# Substitutions in an antibody Fv against a Roadblock/LAMTOR2 domain protein

The target is a bacterial Roadblock/LAMTOR2 domain-containing protein: MANLNEVCQNIVSDVQDALACGVVDLNTGMMMGVHHTVPYFTQSYLDAVAAAAVEMMRGKTVRRVEQLISKHRGVETKEVFEEIFINSANVFHFMALIRAKQSLVVLVTKKTTNQGMGWASLRASMDDIIAALP

The starting Fv, with heavy (HC) and light (LC) chains each numbered sequentially: VH: QVQLVQSGAEVKKPGASVKVSCKASGYTKNFRYIHWVRQAPGQGLEWMGRISLVVGVTKYAPRLQDRVTMTRDTSTSTVYMELSSLRSEDTAVYYCARLASILRKPENLEDYWGQGTTVTVSS VL: DVVMTQSPLSLPVTLGQPASISCKSSQSLFLPGVGNYFNWFQQRPGQSPRRLIYKGSDRDSGVPDRFSGSGSGTDFTLKISRVEAEDVGVYYCMQDLQPPYTFGQGTRLEIK

All structures and binding outcomes here are computed, and none is measured.

## HC N30→D

HC N30 only grazes target D14. I'd call N30→D neutral for predicted binding, so the starting Fv remains the current lead. The aspartate finds no lasting partner. Nearby, HC R32 trades its hydrogen bond to target N10 for a salt bridge to target D128, so gains and losses may cancel.

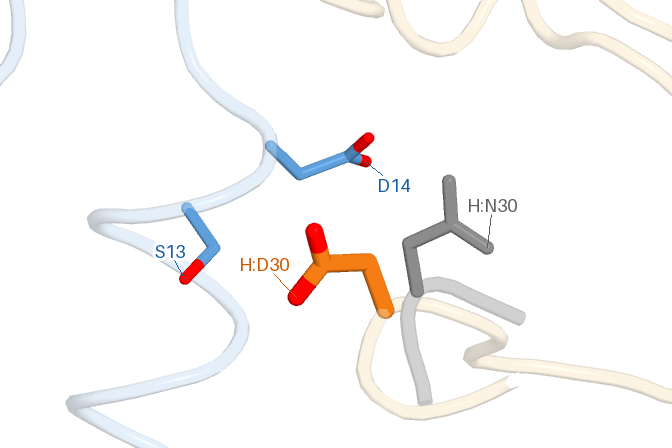
HC N30→D near target S13 and D14, with the old side chain gray, the new one orange and target residues blue. Dashes in these pictures mark polar contacts in a single prediction; some don't hold up in repeat predictions, and the text doesn't count them.

## HC L103→I / LC Y37→N

HC L103, in CDR-H3, rests against target M117 and A120, while LC Y37 brushes A120. The predicted effect on binding: strongly unfavorable, and neither substitution is kept. No reliable complex emerges, so contacts cannot explain the loss or assign blame.

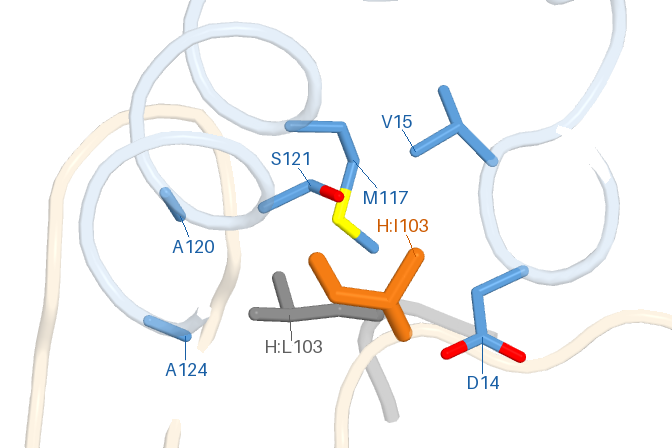
HC L103→I among target V15, M117, A120, S121 and A124.

## HC L103→F

The leucine on target M117 and A120 now changes alone. There is reason to expect that L103→F makes binding stronger, and this becomes the current lead. Phenylalanine keeps both contacts, reaches target V15, S121 and A124, and forms a backbone-to-backbone hydrogen bond with target Q16. Its broad ring probably covers more of this largely nonpolar patch.

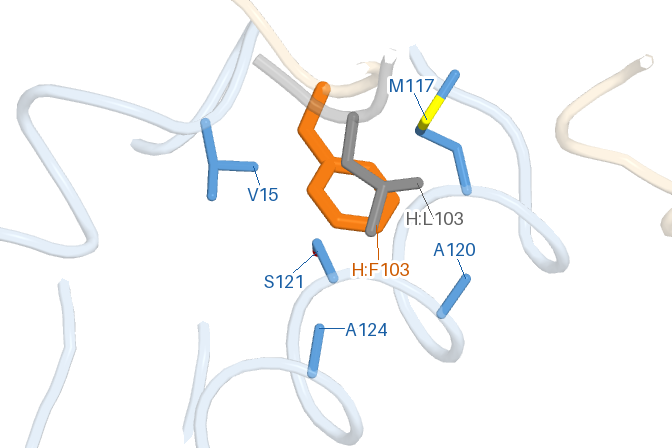
HC L103→F with target V15, M117, A120, S121 and A124.

## HC V55→L / LC G33→Q

HC V55, in CDR-H2, sits against target D128, A131 and A132. LC G33 skims target N114, G116 and M117. The modelled outcome is a steep decline in binding, and the pair is dropped.

Leucine picks up target N3 and V7 but leaves A131, and glutamine leans on target G116. Both add bulk, so crowding at either site is plausible.

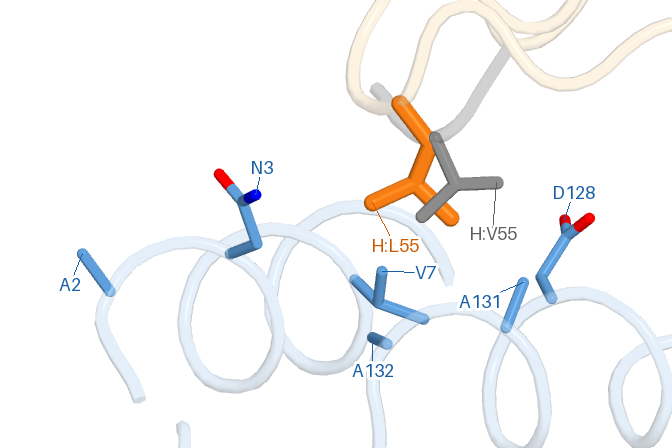
HC V55→L beside target N3, V7, D128, A131 and A132.

## HC R32→Y

HC R32, in CDR-H1, forms salt bridges with target D14 and D128, hydrogen-bonds to target S125 and lies against target N10. Following R32→Y, the Fv is predicted to bind far more weakly, so arginine stays. The variant cannot be placed on the target with confidence. A rigid, neutral ring is presumably a poor replacement for a flexible cation between carboxylates.

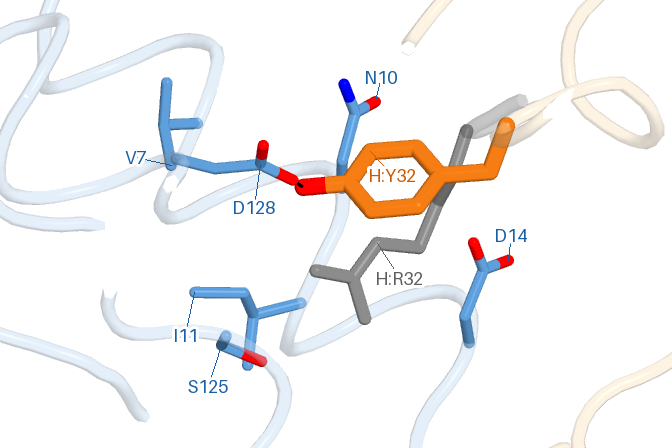
HC R32→Y amid target N10, D14, S125 and D128.

## LC K55→M

LC K55, in CDR-L2, makes glancing contact with target M117. I'd call K55→M a loser for predicted binding, and the current lead stands. Methionine gains no stable contact, and HC F103 loses touch with target A124. The cost may be indirect, though the contacts explain little.

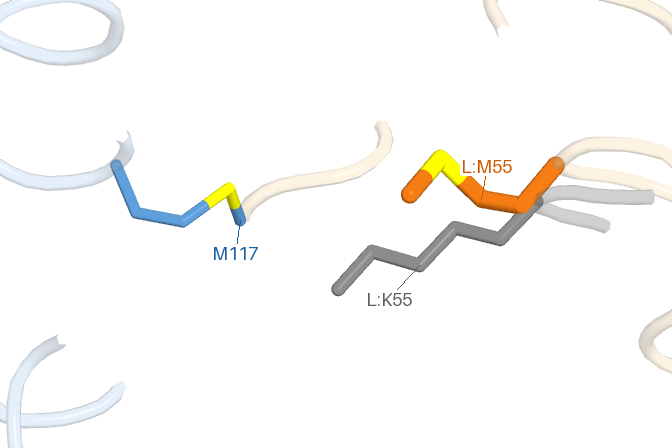
LC K55→M near target M117.

## HC R32→L

This again replaces the arginine that links target D14, S125 and D128. The computed verdict for binding: strongly unfavorable, so it is discarded. There is no trustworthy complex to inspect. With both aromatic and aliphatic replacements faring badly, the site probably needs arginine's charge, reach or hydrogen bonding.

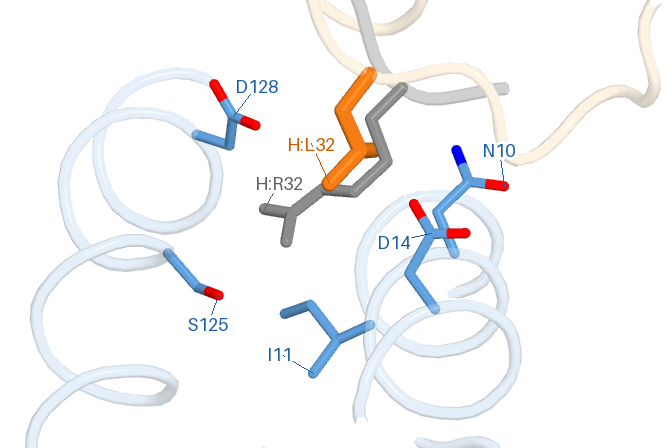
HC R32→L with target N10, D14, S125 and D128.

## HC R32→L / HC F103→L

HC R32 engages the target's aspartates, and HC F103 covers the patch around target M117 and A124. There is reason to expect much weaker binding from this pair, and the current lead is unchanged.

HC L32 touches only target N10, and HC L103 only target M117 and A120. Since R32→L is already very damaging alone, it could account for the drop.

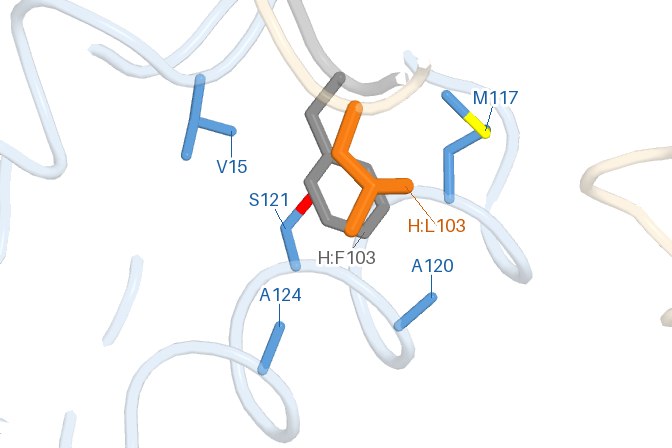
HC F103→L against target V15, M117, A120, S121 and A124.

## HC K29→S / LC L31→N

HC K29 lightly touches target Q9 and N10, as LC L31 does target A120. The predicted outcome for binding is essentially no change, and neither carries forward. Serine still grazes target N10, while asparagine holds no contact. Both original side chains seem peripheral.

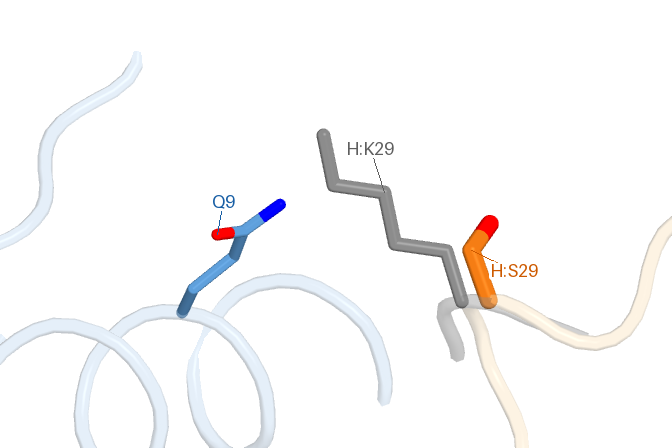
HC K29→S beside target Q9.

## HC V55→T / HC R104→S

HC V55 lies on target D128, A131 and A132, while HC R104 only brushes target D14 and Q16. Following these substitutions, the Fv is predicted to bind more strongly, and it becomes the current lead.

Threonine, about the size of valine, stays against target D128 and A131 and adds a hydrogen bond to D128, as does nearby HC S52. HC S104 hydrogen-bonds to target D14. Well-placed hydroxyls may outweigh the salt bridge that HC R32 loses to target D128, though neither substitution can be credited alone.

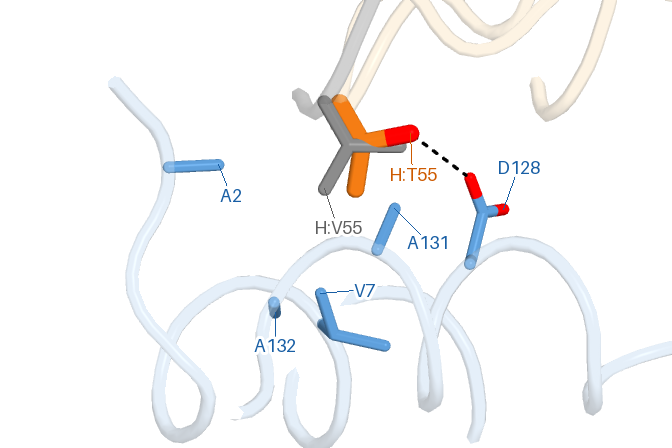
HC V55→T among target V7, D128, A131 and A132.

## HC R32→N / HC S104→N

HC R32 now pairs with target D14 and hydrogen-bonds to target S125, and HC S104 also bonds to D14. I'd call this design a heavy loser for predicted binding, and it is set aside.

Both asparagines hydrogen-bond to target D14, but its salt bridges with HC R32 and HC R98 disappear, along with CDR-H1 backbone bonds to target N10. A short amide probably cannot stand in for arginine, although HC S104→N may contribute.

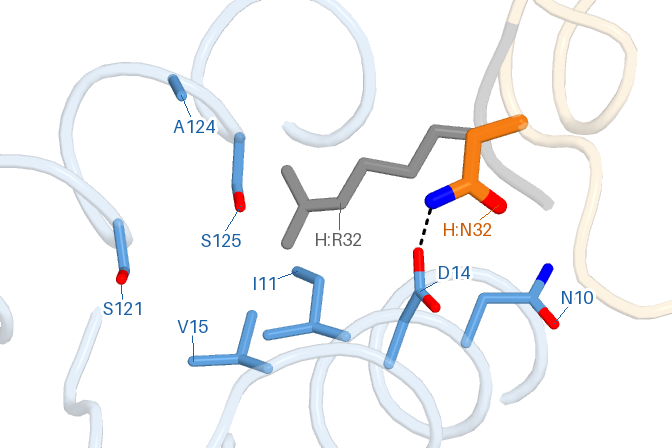
HC R32→N near target N10, D14 and S125.

## HC K105→I / HC P106→F

HC K105 runs along target S13 to V15 and hydrogen-bonds to the backbone of target V12, S13 and D14. HC P106 rests on target Q16. The modelled effect on binding: strongly unfavorable, so both original residues stay.

No dependable binding geometry results. Losing lysine's amine or proline's constraint on the loop could each disturb the fit of CDR-H3.

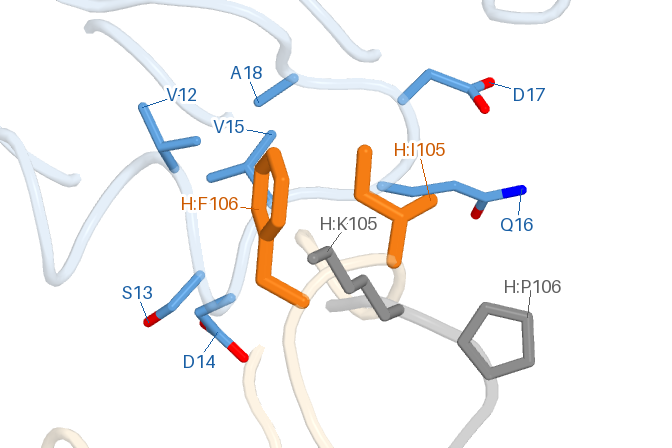
HC K105→I / HC P106→F, overlaid on the earlier design's pose, with target V12 through A18.

## HC F31→W / LC D60→L

HC F31 hydrogen-bonds to target N10 through its backbone, and LC D60 has no persistent target contact. There is reason to expect stronger binding here, making this the current lead.

Tryptophan keeps the backbone bond, and leucine stays off the interface. HC R32 gains a hydrogen bond to target N10 but loses its salt bridge to target D14, while HC Y33 gains a bond to target D128. CDR-H1 may settle differently, but the contacts don't show which substitution helps.

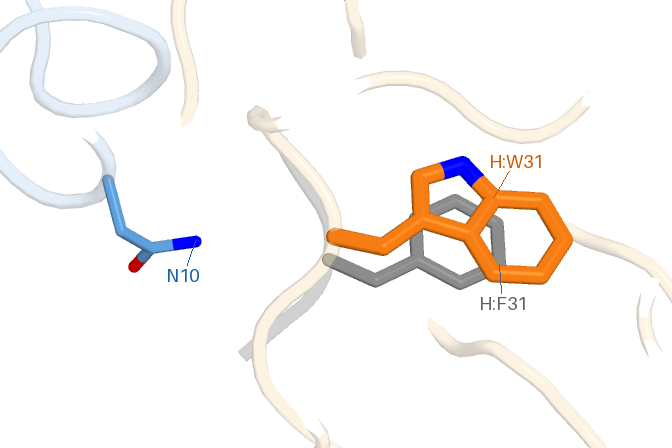
HC F31→W beside target N10.

## LC Y37→F / LC F38→L

In CDR-L1, LC Y37 just reaches target A120, and LC F38 makes no regular contact. The computed outcome is about the same binding, and the current lead stays. Neither new residue engages the target, which suggests that the tyrosine hydroxyl matters little.

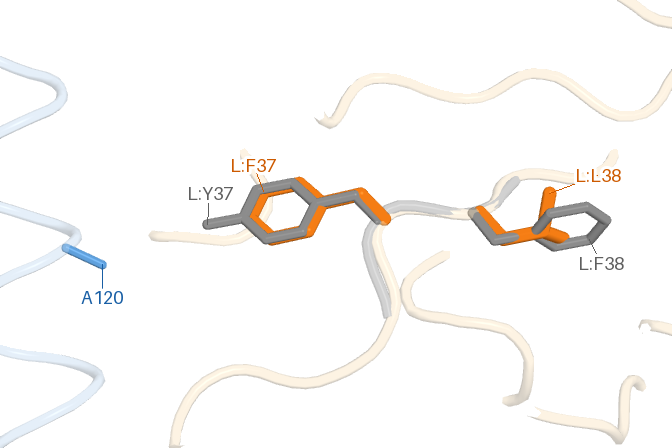
LC Y37→F / LC F38→L near target A120.

## HC F103→L / LC P32→Y

HC F103 covers target M117, A120, S121 and A124, and LC P32 grazes target G116. Following this pair, the Fv is predicted to bind about as strongly as before, and neither is adopted.

Leucine gives up target S121 and A124 but keeps the backbone bond to target Q16, while tyrosine still only grazes G116. The ring's earlier advantage may be smaller in this background, or the LC substitution may compensate.

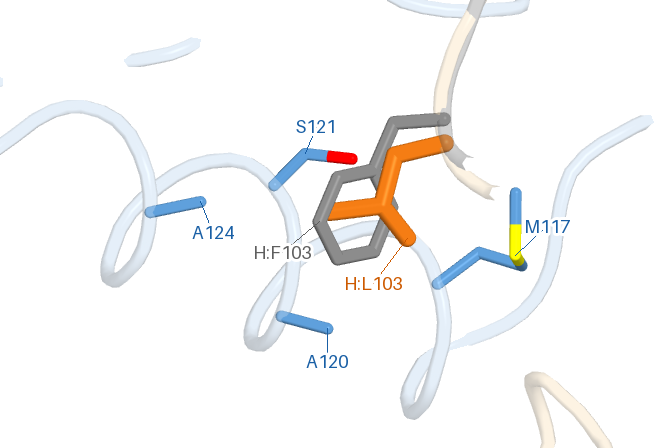
HC F103→L with target M117, A120, S121 and A124.

## HC W31→Q / HC P106→Y

The backbone of HC W31 bonds to target N10, and HC P106 sits on target Q16. I'd call this pair a loser for predicted binding, and it is not kept.

Glutamine loses the backbone bond, and tyrosine merely skims target S13 and D14. HC R32, Y33 and R98 also lose polar links to target N10, D128 and D14, respectively. Either substitution may be unsettling its loop.

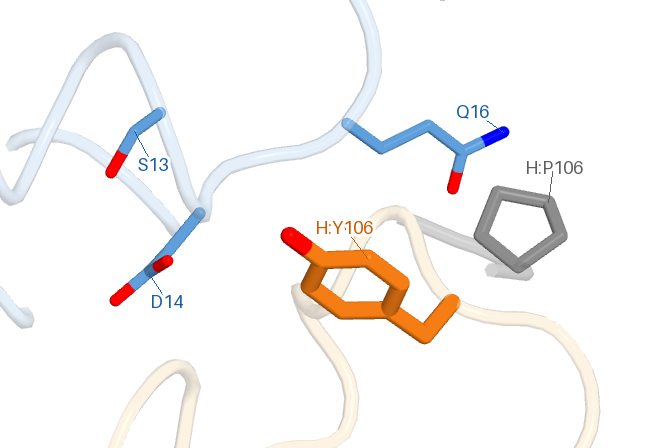
HC P106→Y near target S13, D14 and Q16.

## HC F31→W / HC V55→T / HC L103→F / HC R104→S / LC D60→L

The best design carries these substitutions. Its interface is modelled with confidence, and it is predicted to bind far better than the starting Fv.

Its sequence: VH: QVQLVQSGAEVKKPGASVKVSCKASGYTKNWRYIHWVRQAPGQGLEWMGRISLVTGVTKYAPRLQDRVTMTRDTSTSTVYMELSSLRSEDTAVYYCARLASIFSKPENLEDYWGQGTTVTVSS VL: DVVMTQSPLSLPVTLGQPASISCKSSQSLFLPGVGNYFNWFQQRPGQSPRRLIYKGSDRLSGVPDRFSGSGSGTDFTLKISRVEAEDVGVYYCMQDLQPPYTFGQGTRLEIK

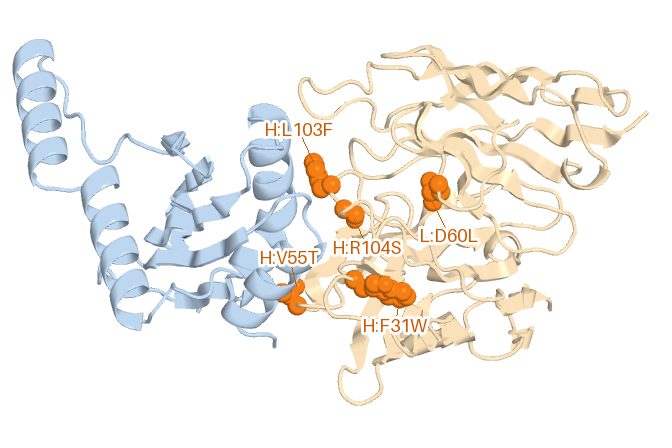
The whole final complex, with the target pale blue, the binder pale orange and side chains that differ from the start as orange spheres.

The predictions favor a heavy chain that surrounds target D14 and D128 with hydrogen-bond donors. HC R98, S104 and N108 serve D14, while the hydroxyls of HC Y33, S52 and T55 serve D128. Small hydroxyl side chains at HC 55 and 104 are favored as a pair. HC 32 prefers arginine, which here bonds to target N10 and S125, and every design that replaces it fares far worse.

The patch around target M117 and A120 suits a hydrophobic residue at HC 103, with phenylalanine beating leucine in the only isolated comparison. HC K105 and P106 hold the stretch from target V12 to Q16, and an aromatic residue at HC 31 may support CDR-H1, though the evidence for these comes from paired substitutions.

Besides the loss of HC R32, the predictions disfavor LC K55→M, the HC L103→I / LC Y37→N pair, added bulk at HC 55 and LC 33 together, and both designs that put an aromatic ring in place of HC P106.